# A nanobody against an Aeromonas ParE-like toxin domain

The nanobody covers a helix and a short strand on the surface of its target, a ParE-like toxin domain-containing protein from Aeromonas. Its CDR1 and CDR2 loops and part of its framework lie against the helix, while CDR3 pairs with the strand through backbone hydrogen bonds.

Target sequence: MRGLMDNTTKGNAMDGFRCIGRIPAAIQEKAASLLTSQRPRRLTHCRADVIDVGLRYRLFRPLKSREFQLMTHERYNTAVSRNRR

Starting nanobody: EVQLVESGGGLVEAGGSLRLSCVASGLTSGTLIMAWFRQVPGQEREFVSHIRLSDGSTYYADSVKGRFTISRDNAKNAMYLQMNELKPDDTAVYYCAAGKSLEDEFGQPVVKSFWGQGTQVTVSS

The two are predicted to dock like this:
């Protein structure tokens, strides 16, 4: 563990992401790249953040979660439908 | 046991250059990206640059584009940040980070971040 447990590292060192289902290694790498460099898009009808990973994949994080989930866009559509408010 | 050690920070005059190094251990398989971030006390950590390990492609924050260059030496398991045309606004603690694919308790891939201790860069006017 780094020395102090204050805000300098923990607050900015976002958790990575968890893969939902089988995700190709190249897509995992692209997702990691995008997660470091892009601001997530906030979904108006679903309390969640999203990053597009090409056309067929999504990084999805409900606002209550601290962790992004990397999934196919088909699973993302299902997750969005279930998370609507 | 991933360990990242930054070096190369110091005091430099505006317009000068510095080269930061990050030497990694425990980053054998599964490492997807390595990155530089920086932080000024009281502010959120800021993305500076990253490099994808599969093909060496690079990405930069707009504030450093054209002045900073990220590179990697696979043989030494090291990453570098060449910082040219330094400005007082570049003053910060610079952190090396890596994103590595691991398995969770169910055998599913998870990508986690690992961080170094940081190196201070101070740019005087």
């Amino acid at each position: 563990m780094r020395g102090l447990m204050d805000n300098t590292t923990k607050g900015n060192a976002m958790d990575g992401f968890r893969c939902i289902g089988r995700i190709p290694a190249a897509i995992q790498e692209k997702a990691a790249s995008l997660l470091t460099s892009q601001r997530p898009r906030r979904l108006t009808h679903c309390r969640a953040d999203v990053i597009d990973v090409g056309l067929r994949y999504r990084l999805f994080r409900p606002l209550k979660s601290r962790e992004f989930q990397l999934m196919t866009h088909e699973r993302y559509n299902t997750a969005v439908s279930r998370n609507r408010r | 046991e991933v360990q990242l050690v930054e070096s190369g920070g110091g005091l430099v005059e505006a317009g000068g250059s510095l080269r930061l190094s990050c030497v990694a251990s425990g980053l054998t398989s599964g490492t997807l990206i390595m990155a530089w971030f920086r932080q000024v006390p009281g502010q959120e950590r800021e993305f500076v640059s990253h490099i994808r390990l599969s093909d060496g492609s690079t990405y930069y924050a707009d504030s450093v584009k054209g002045r900073f260059t990220i590179s990697r030496d696979n043989a030494k398991n090291a990453m570098y940040l060449q910082m040219n045309e330094l400005k007082p606004d570049d003053t910060a603690v610079y952190y090396c980070a890596a994103g590595k694919s691991l398995e969770d308790e169910f055998g599913q891939p998870v990508v986690k971040s690992f961080w170094g201790q940081g190196t201070q860069v101070t740019v005087s006017s």

All structures and binding effects described here are computed, not measured. Residues are numbered sequentially along each chain, with no antibody numbering scheme. Every replacement is in the binder, and each variant is compared with the parent sequence, meaning the best design so far.

## The helix face and the strand edge

What happens with L32N/H50L, when L32 in CDR1 rests on the target's Q28 and E29, and H50 in CDR2 hydrogen-bonds to the target's S33 and T36? The variant is far less likely to bind, by the model, and is dropped. No reliable binding pose emerges. Losing either leucine's packing or histidine's hydrogen bonds could contribute, but the two effects cannot be separated.

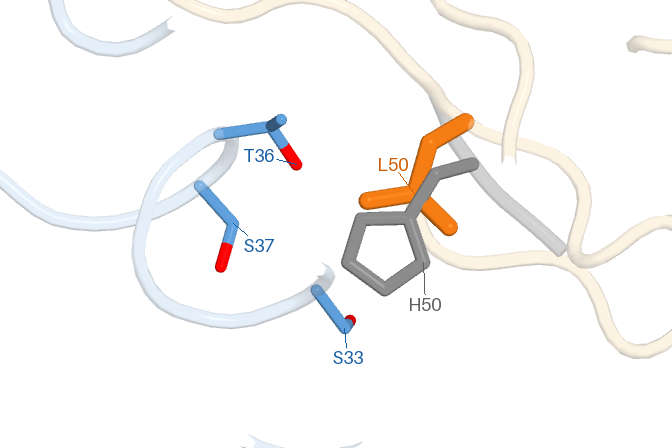
H50L beside target S33, T36 and S37, with the old side chain in gray, the new one in orange and target residues in blue. Throughout, dashed lines are the polar contacts of just the one model drawn; the discussion ignores those that don't recur across predictions.

The binder's I33 lies against target A32, S33 and T36, while its P109 packs and pairs backbones with target C19. How does I33T/P109D fare? It underperforms severely in silico, so the parent sequence stays. The model cannot place it with confidence. A hydroxyl in a packed site or a charge beside the strand may be costly to strip of water, though neither is tested alone.

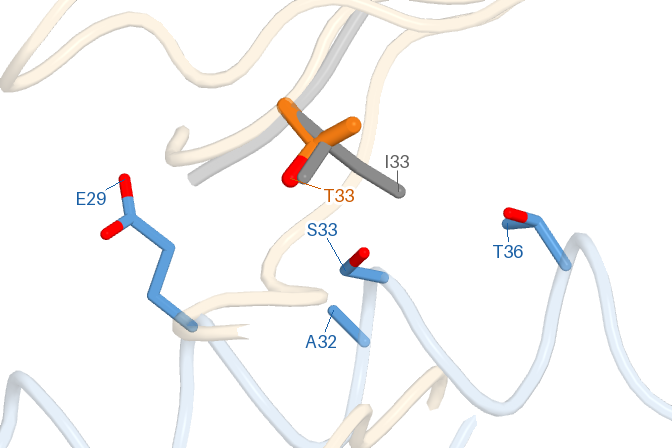
I33T, laid onto the earlier design's pose, with target E29, A32, S33 and T36.

What about P109N alone, replacing that same CDR3 proline against target C19? This is predicted to be beneficial and enters the parent sequence. N109 keeps the backbone bond and packing with target C19 and also reaches target Q28. The benefit need not come from that contact, since removing proline's rigid ring may simply let the backbone settle along the strand.

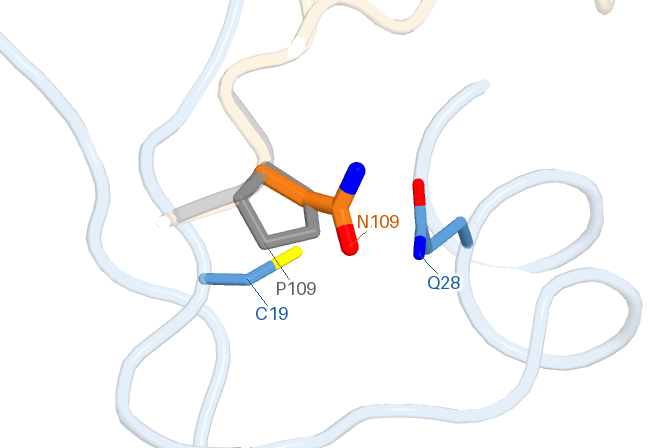
P109N with target C19 and Q28.

## CDR2 and the base of CDR3

L53 in CDR2 only grazes target E29, and E103 in CDR3 has no lasting contact with the target. What does L53W/E103I do? The variant outperforms its parent in silico, and both replacements are carried forward. W53 forms a backbone hydrogen bond to target E29, while I103 still has no steady partner. At target S33, the binder's R52 gains packing and its H50 loses a hydrogen bond. CDR2 may be seated better, but neither replacement can be credited alone.

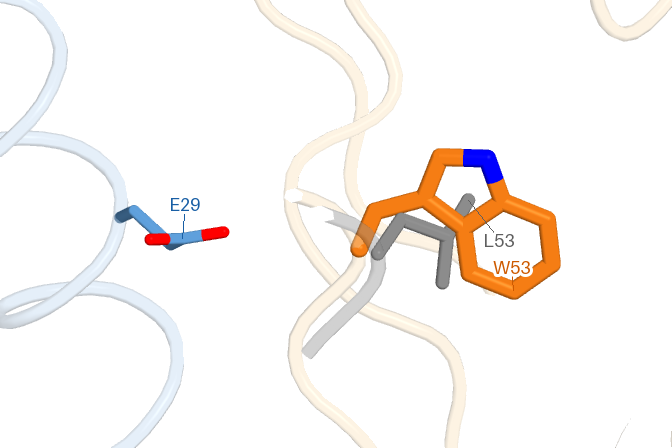
L53W with target E29.

How does S113F turn out, given that this CDR3 serine touches target M14 and hydrogen-bonds to its backbone? It is predicted to be advantageous and joins the parent sequence. The pose shifts, F113 settles against target G16 and T36, and the binder's F37 leaves target A13. Glycine has no side chain, so it plausibly leaves room for a broad, flat ring between strand and helix.

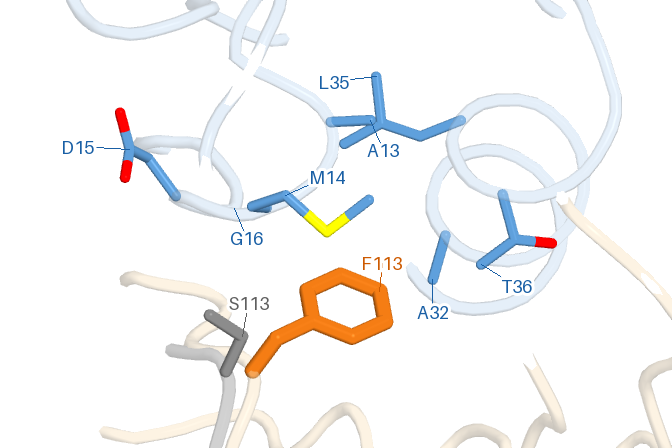
S113F with target residues including M14, G16 and T36.

With the binder's V110 against target R18 and its F113 against target G16 and T36, what follows from V110L/F113V? The pair is predicted to be strongly deleterious and is discarded. L110 still touches target R18, but the pose moves and V113 meets target M14 and D15 instead. Loss of the aromatic ring is the likelier cause, although V110L may contribute.

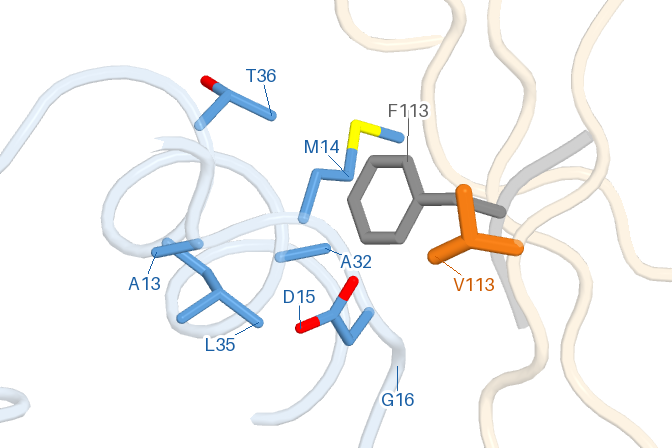
F113V with target residues including M14, D15, G16 and T36.

## Along the strand and around target E29

The binder's N109 now hydrogen-bonds to target Q28 as well as pairing with target C19. What is the effect of N109S? It is predicted to be neutral, and asparagine stays. Serine loses the bond to Q28 but preserves the backbone bond and packing with C19, which suggests that the Q28 bond is dispensable.

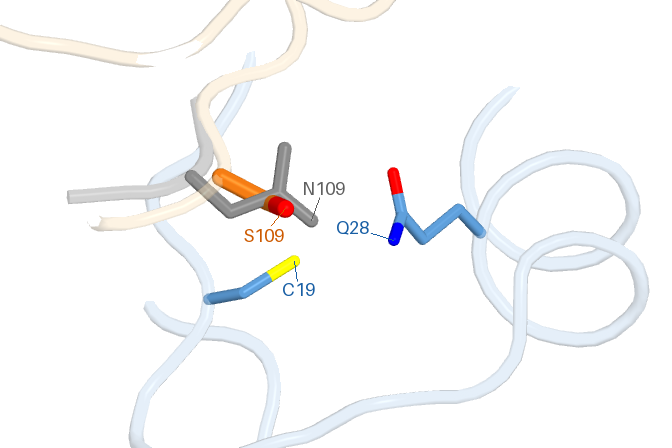
N109S with target C19 and Q28.

What does E105R/Q108R bring, where the binder's E105 has no stable contact and its Q108 leans on target R18? The variant performs about like its parent in silico and is not adopted. R105 makes no steady contact either, and R108 still packs against target R18 despite their like charges. Flexible side chains and surrounding water may soften the repulsion.

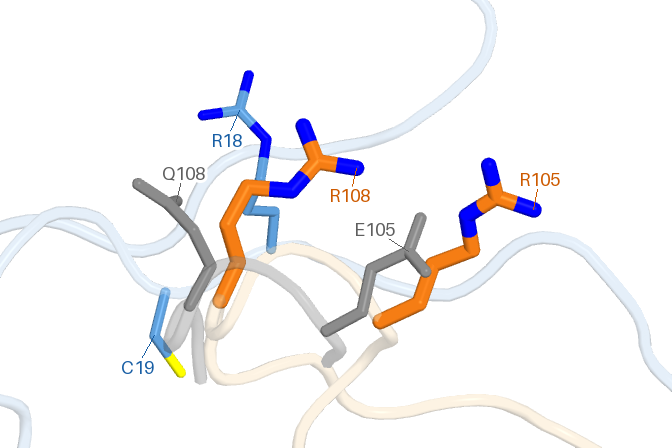
E105R/Q108R with target R18 and C19.

S54 in CDR2 hydrogen-bonds to target E29 through both backbone and side chain. How does the model treat S54P? The replacement is predicted to be tolerated, without gain, so serine remains. Proline can donate neither bond and rests against E29 instead. The binder's W53 also loses its bond to E29, and its D55 comes near that like charge. New contacts may compensate: binder L32 meets target A32, and binder Q108 bonds to the backbone of target C19.

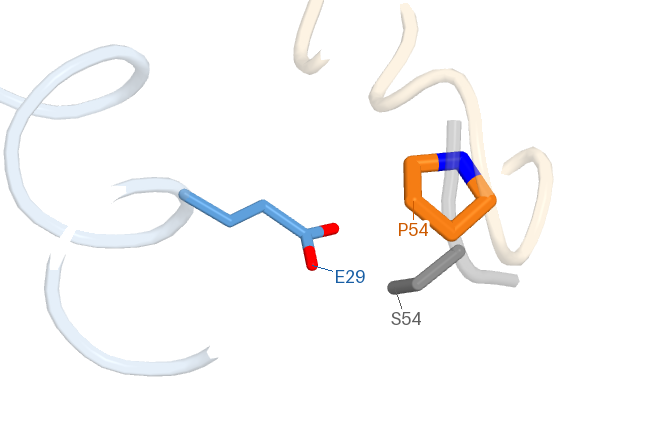
S54P with target E29.

The binder's H50 touches target S33 and bonds to target T36, while its V111 packs and pairs backbones with target F17. What comes of H50N/V111Y? It is predicted to be severely damaging and is set aside. Local contacts do not explain this: N50 bonds to target T36 and the S33 backbone, and Y111 keeps the F17 contacts while adding target A32. However, the binder's R52, W53 and N109 lose hydrogen bonds to target S33, E29 and Q28, respectively. A bulkier residue at 111, a smaller one at 50, or both may unsettle the fit along the helix.

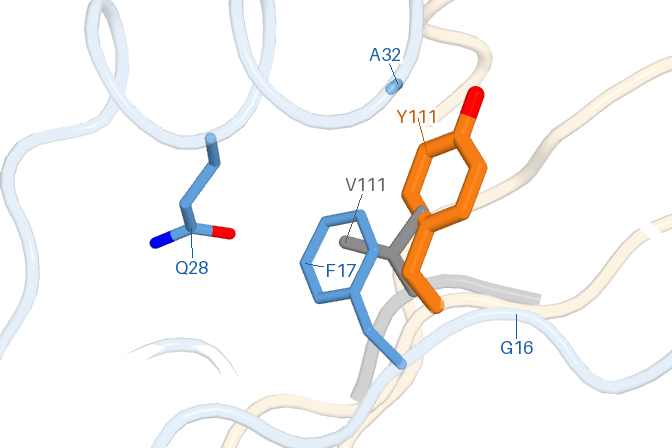
V111Y with target G16, F17, Q28 and A32.

## Around target S33 and T36, and the neighboring strand

Does I33V matter, when the CDR1 isoleucine sits on target A32 and S33? By the model, the variant is about as likely to bind as the parent sequence, which is retained. Valine keeps both contacts. Elsewhere, binder L32 and A35 meet target A32 and T36, respectively, and binder E44 forms a salt bridge with target R39. A slightly smaller nonpolar side chain appears sufficient.

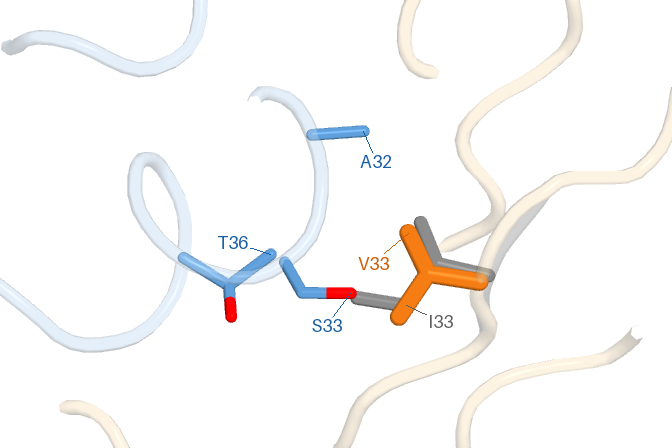
I33V with target A32, S33 and T36.

R52 in CDR2 lies along target E29 and S33 and hydrogen-bonds to the latter. Where does R52Q lead? The prediction is neutral, and arginine is kept. The pose shifts, and glutamine holds only the bond to S33. Arginine's charge and extra packing therefore seem unnecessary, even beside the acidic E29.

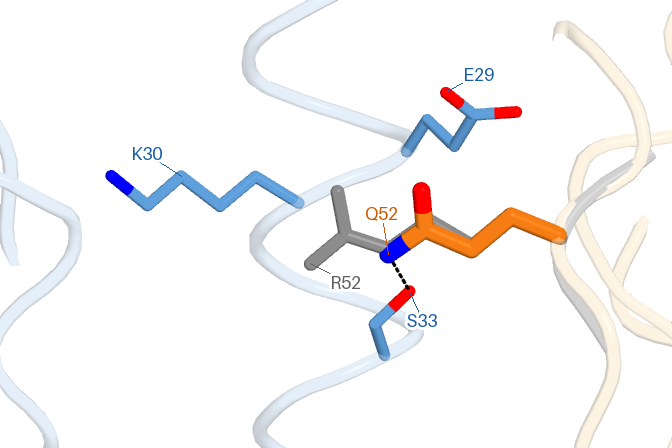
R52Q with target E29, K30 and S33.

What if I33L reshapes the side chain that rests on target A32 and S33? In silico the variant is level with its parent, so isoleucine stays. Leucine keeps both contacts and adds target T36, while the binder's R52 loses its packing against S33. Nonpolar character may matter more here than exact shape.

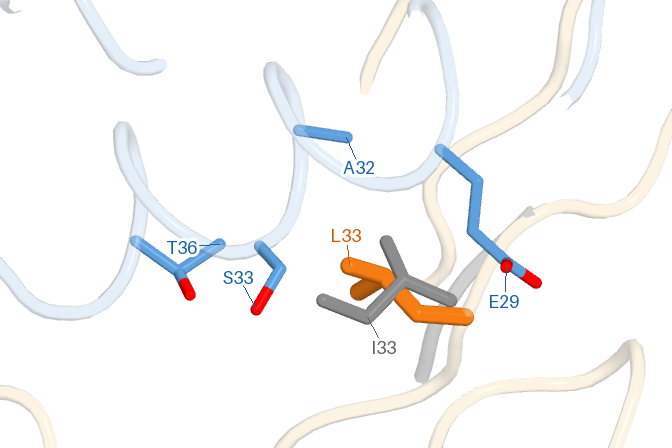
I33L with target E29, A32, S33 and T36.

How about V110I, at the valine that touches target R18? It is predicted to be neutral and is not carried forward. Isoleucine makes the same contact, so its extra carbon apparently finds little more to cover.

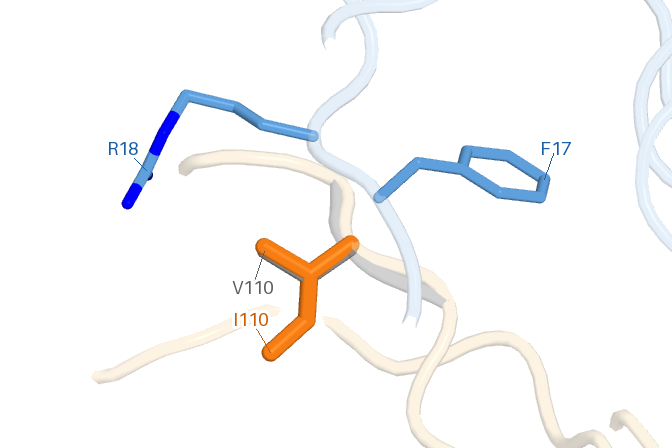
V110I with target F17 and R18.

What does F113R do in place of the ring lying on target G16 and T36? The variant is less likely to bind, by the model, and phenylalanine stays. In a shifted pose, R113 touches target D15 and hydrogen-bonds to target T36 and the M14 backbone. The binder's H50 switches its bond from target T36 to S33, its Y59 leaves target S37, and CDR1 gains some packing. The new contacts apparently cannot make up for the ring's fit.

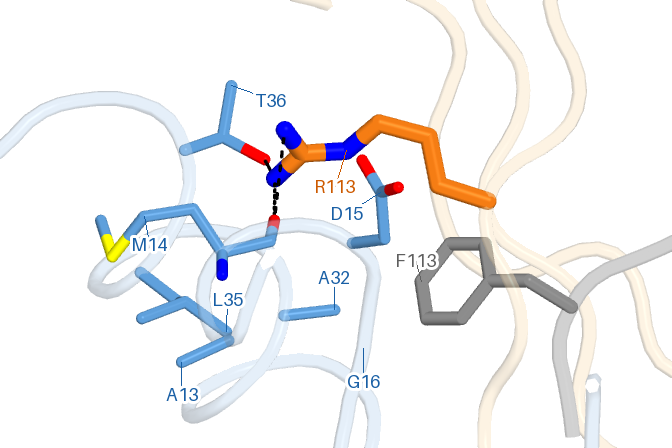
F113R with target residues including M14, D15, G16 and T36.

How does H50Y fare, given histidine's packing against target S33 and its bond to target T36? It is predicted to be tolerated but no better, leaving the parent sequence unchanged. The pose shifts, and tyrosine lies against target S33 and S37 without the T36 bond. The binder's R52 loses packing with S33, and its W53 loses the bond to target E29. The larger ring's packing may offset these losses.

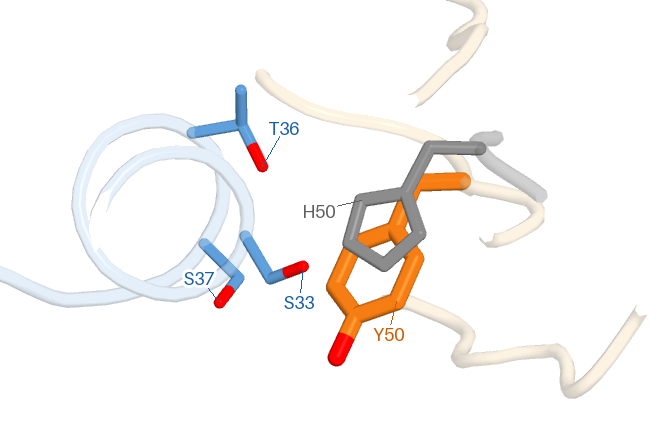
H50Y with target S33, T36 and S37.

## The whole interface

The best design carries L53W/E103I/P109N/S113F. By the model, it is far more likely to bind than the starting nanobody, and its interface is predicted with confidence.

Final sequence: EVQLVESGGGLVEAGGSLRLSCVASGLTSGTLIMAWFRQVPGQEREFVSHIRWSDGSTYYADSVKGRFTISRDNAKNAMYLQMNELKPDDTAVYYCAAGKSLIDEFGQNVVKFFWGQGTQVTVSS

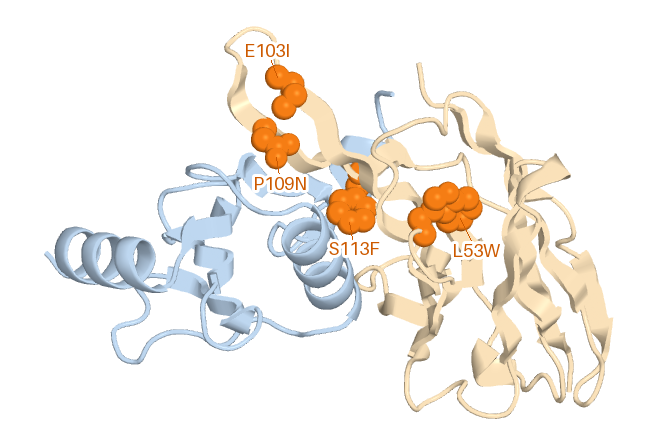
The final complex, with the target in pale blue, the binder in pale orange and side chains that differ from the start as orange spheres.

Along the strand, the predictions favor backbone pairing of binder positions 109 and 111 with target C19 and F17. A small, uncharged polar residue, asparagine or serine, suits 109, and valine or isoleucine suits 110. The clearest preference is for phenylalanine at 113, covering target G16 and T36, where serine and arginine both do worse.

On the helix, they favor a nonpolar residue at binder position 33 (isoleucine, valine or leucine), a ring at 50 (histidine or tyrosine), and a hydrogen-bond partner for target S33 at 52 (arginine or glutamine). The binder's W53 and I103 are supported only as a pair. Its framework residues F37, R45, F47 and W115 add packing but are never varied.

The predictions argue against giving up the ring at 113, and against L32N/H50L, I33T/P109D, V110L/F113V and H50N/V111Y, each judged only as a combination. Overall, they favor preserving nonpolar packing and strand pairing over adding side-chain hydrogen bonds.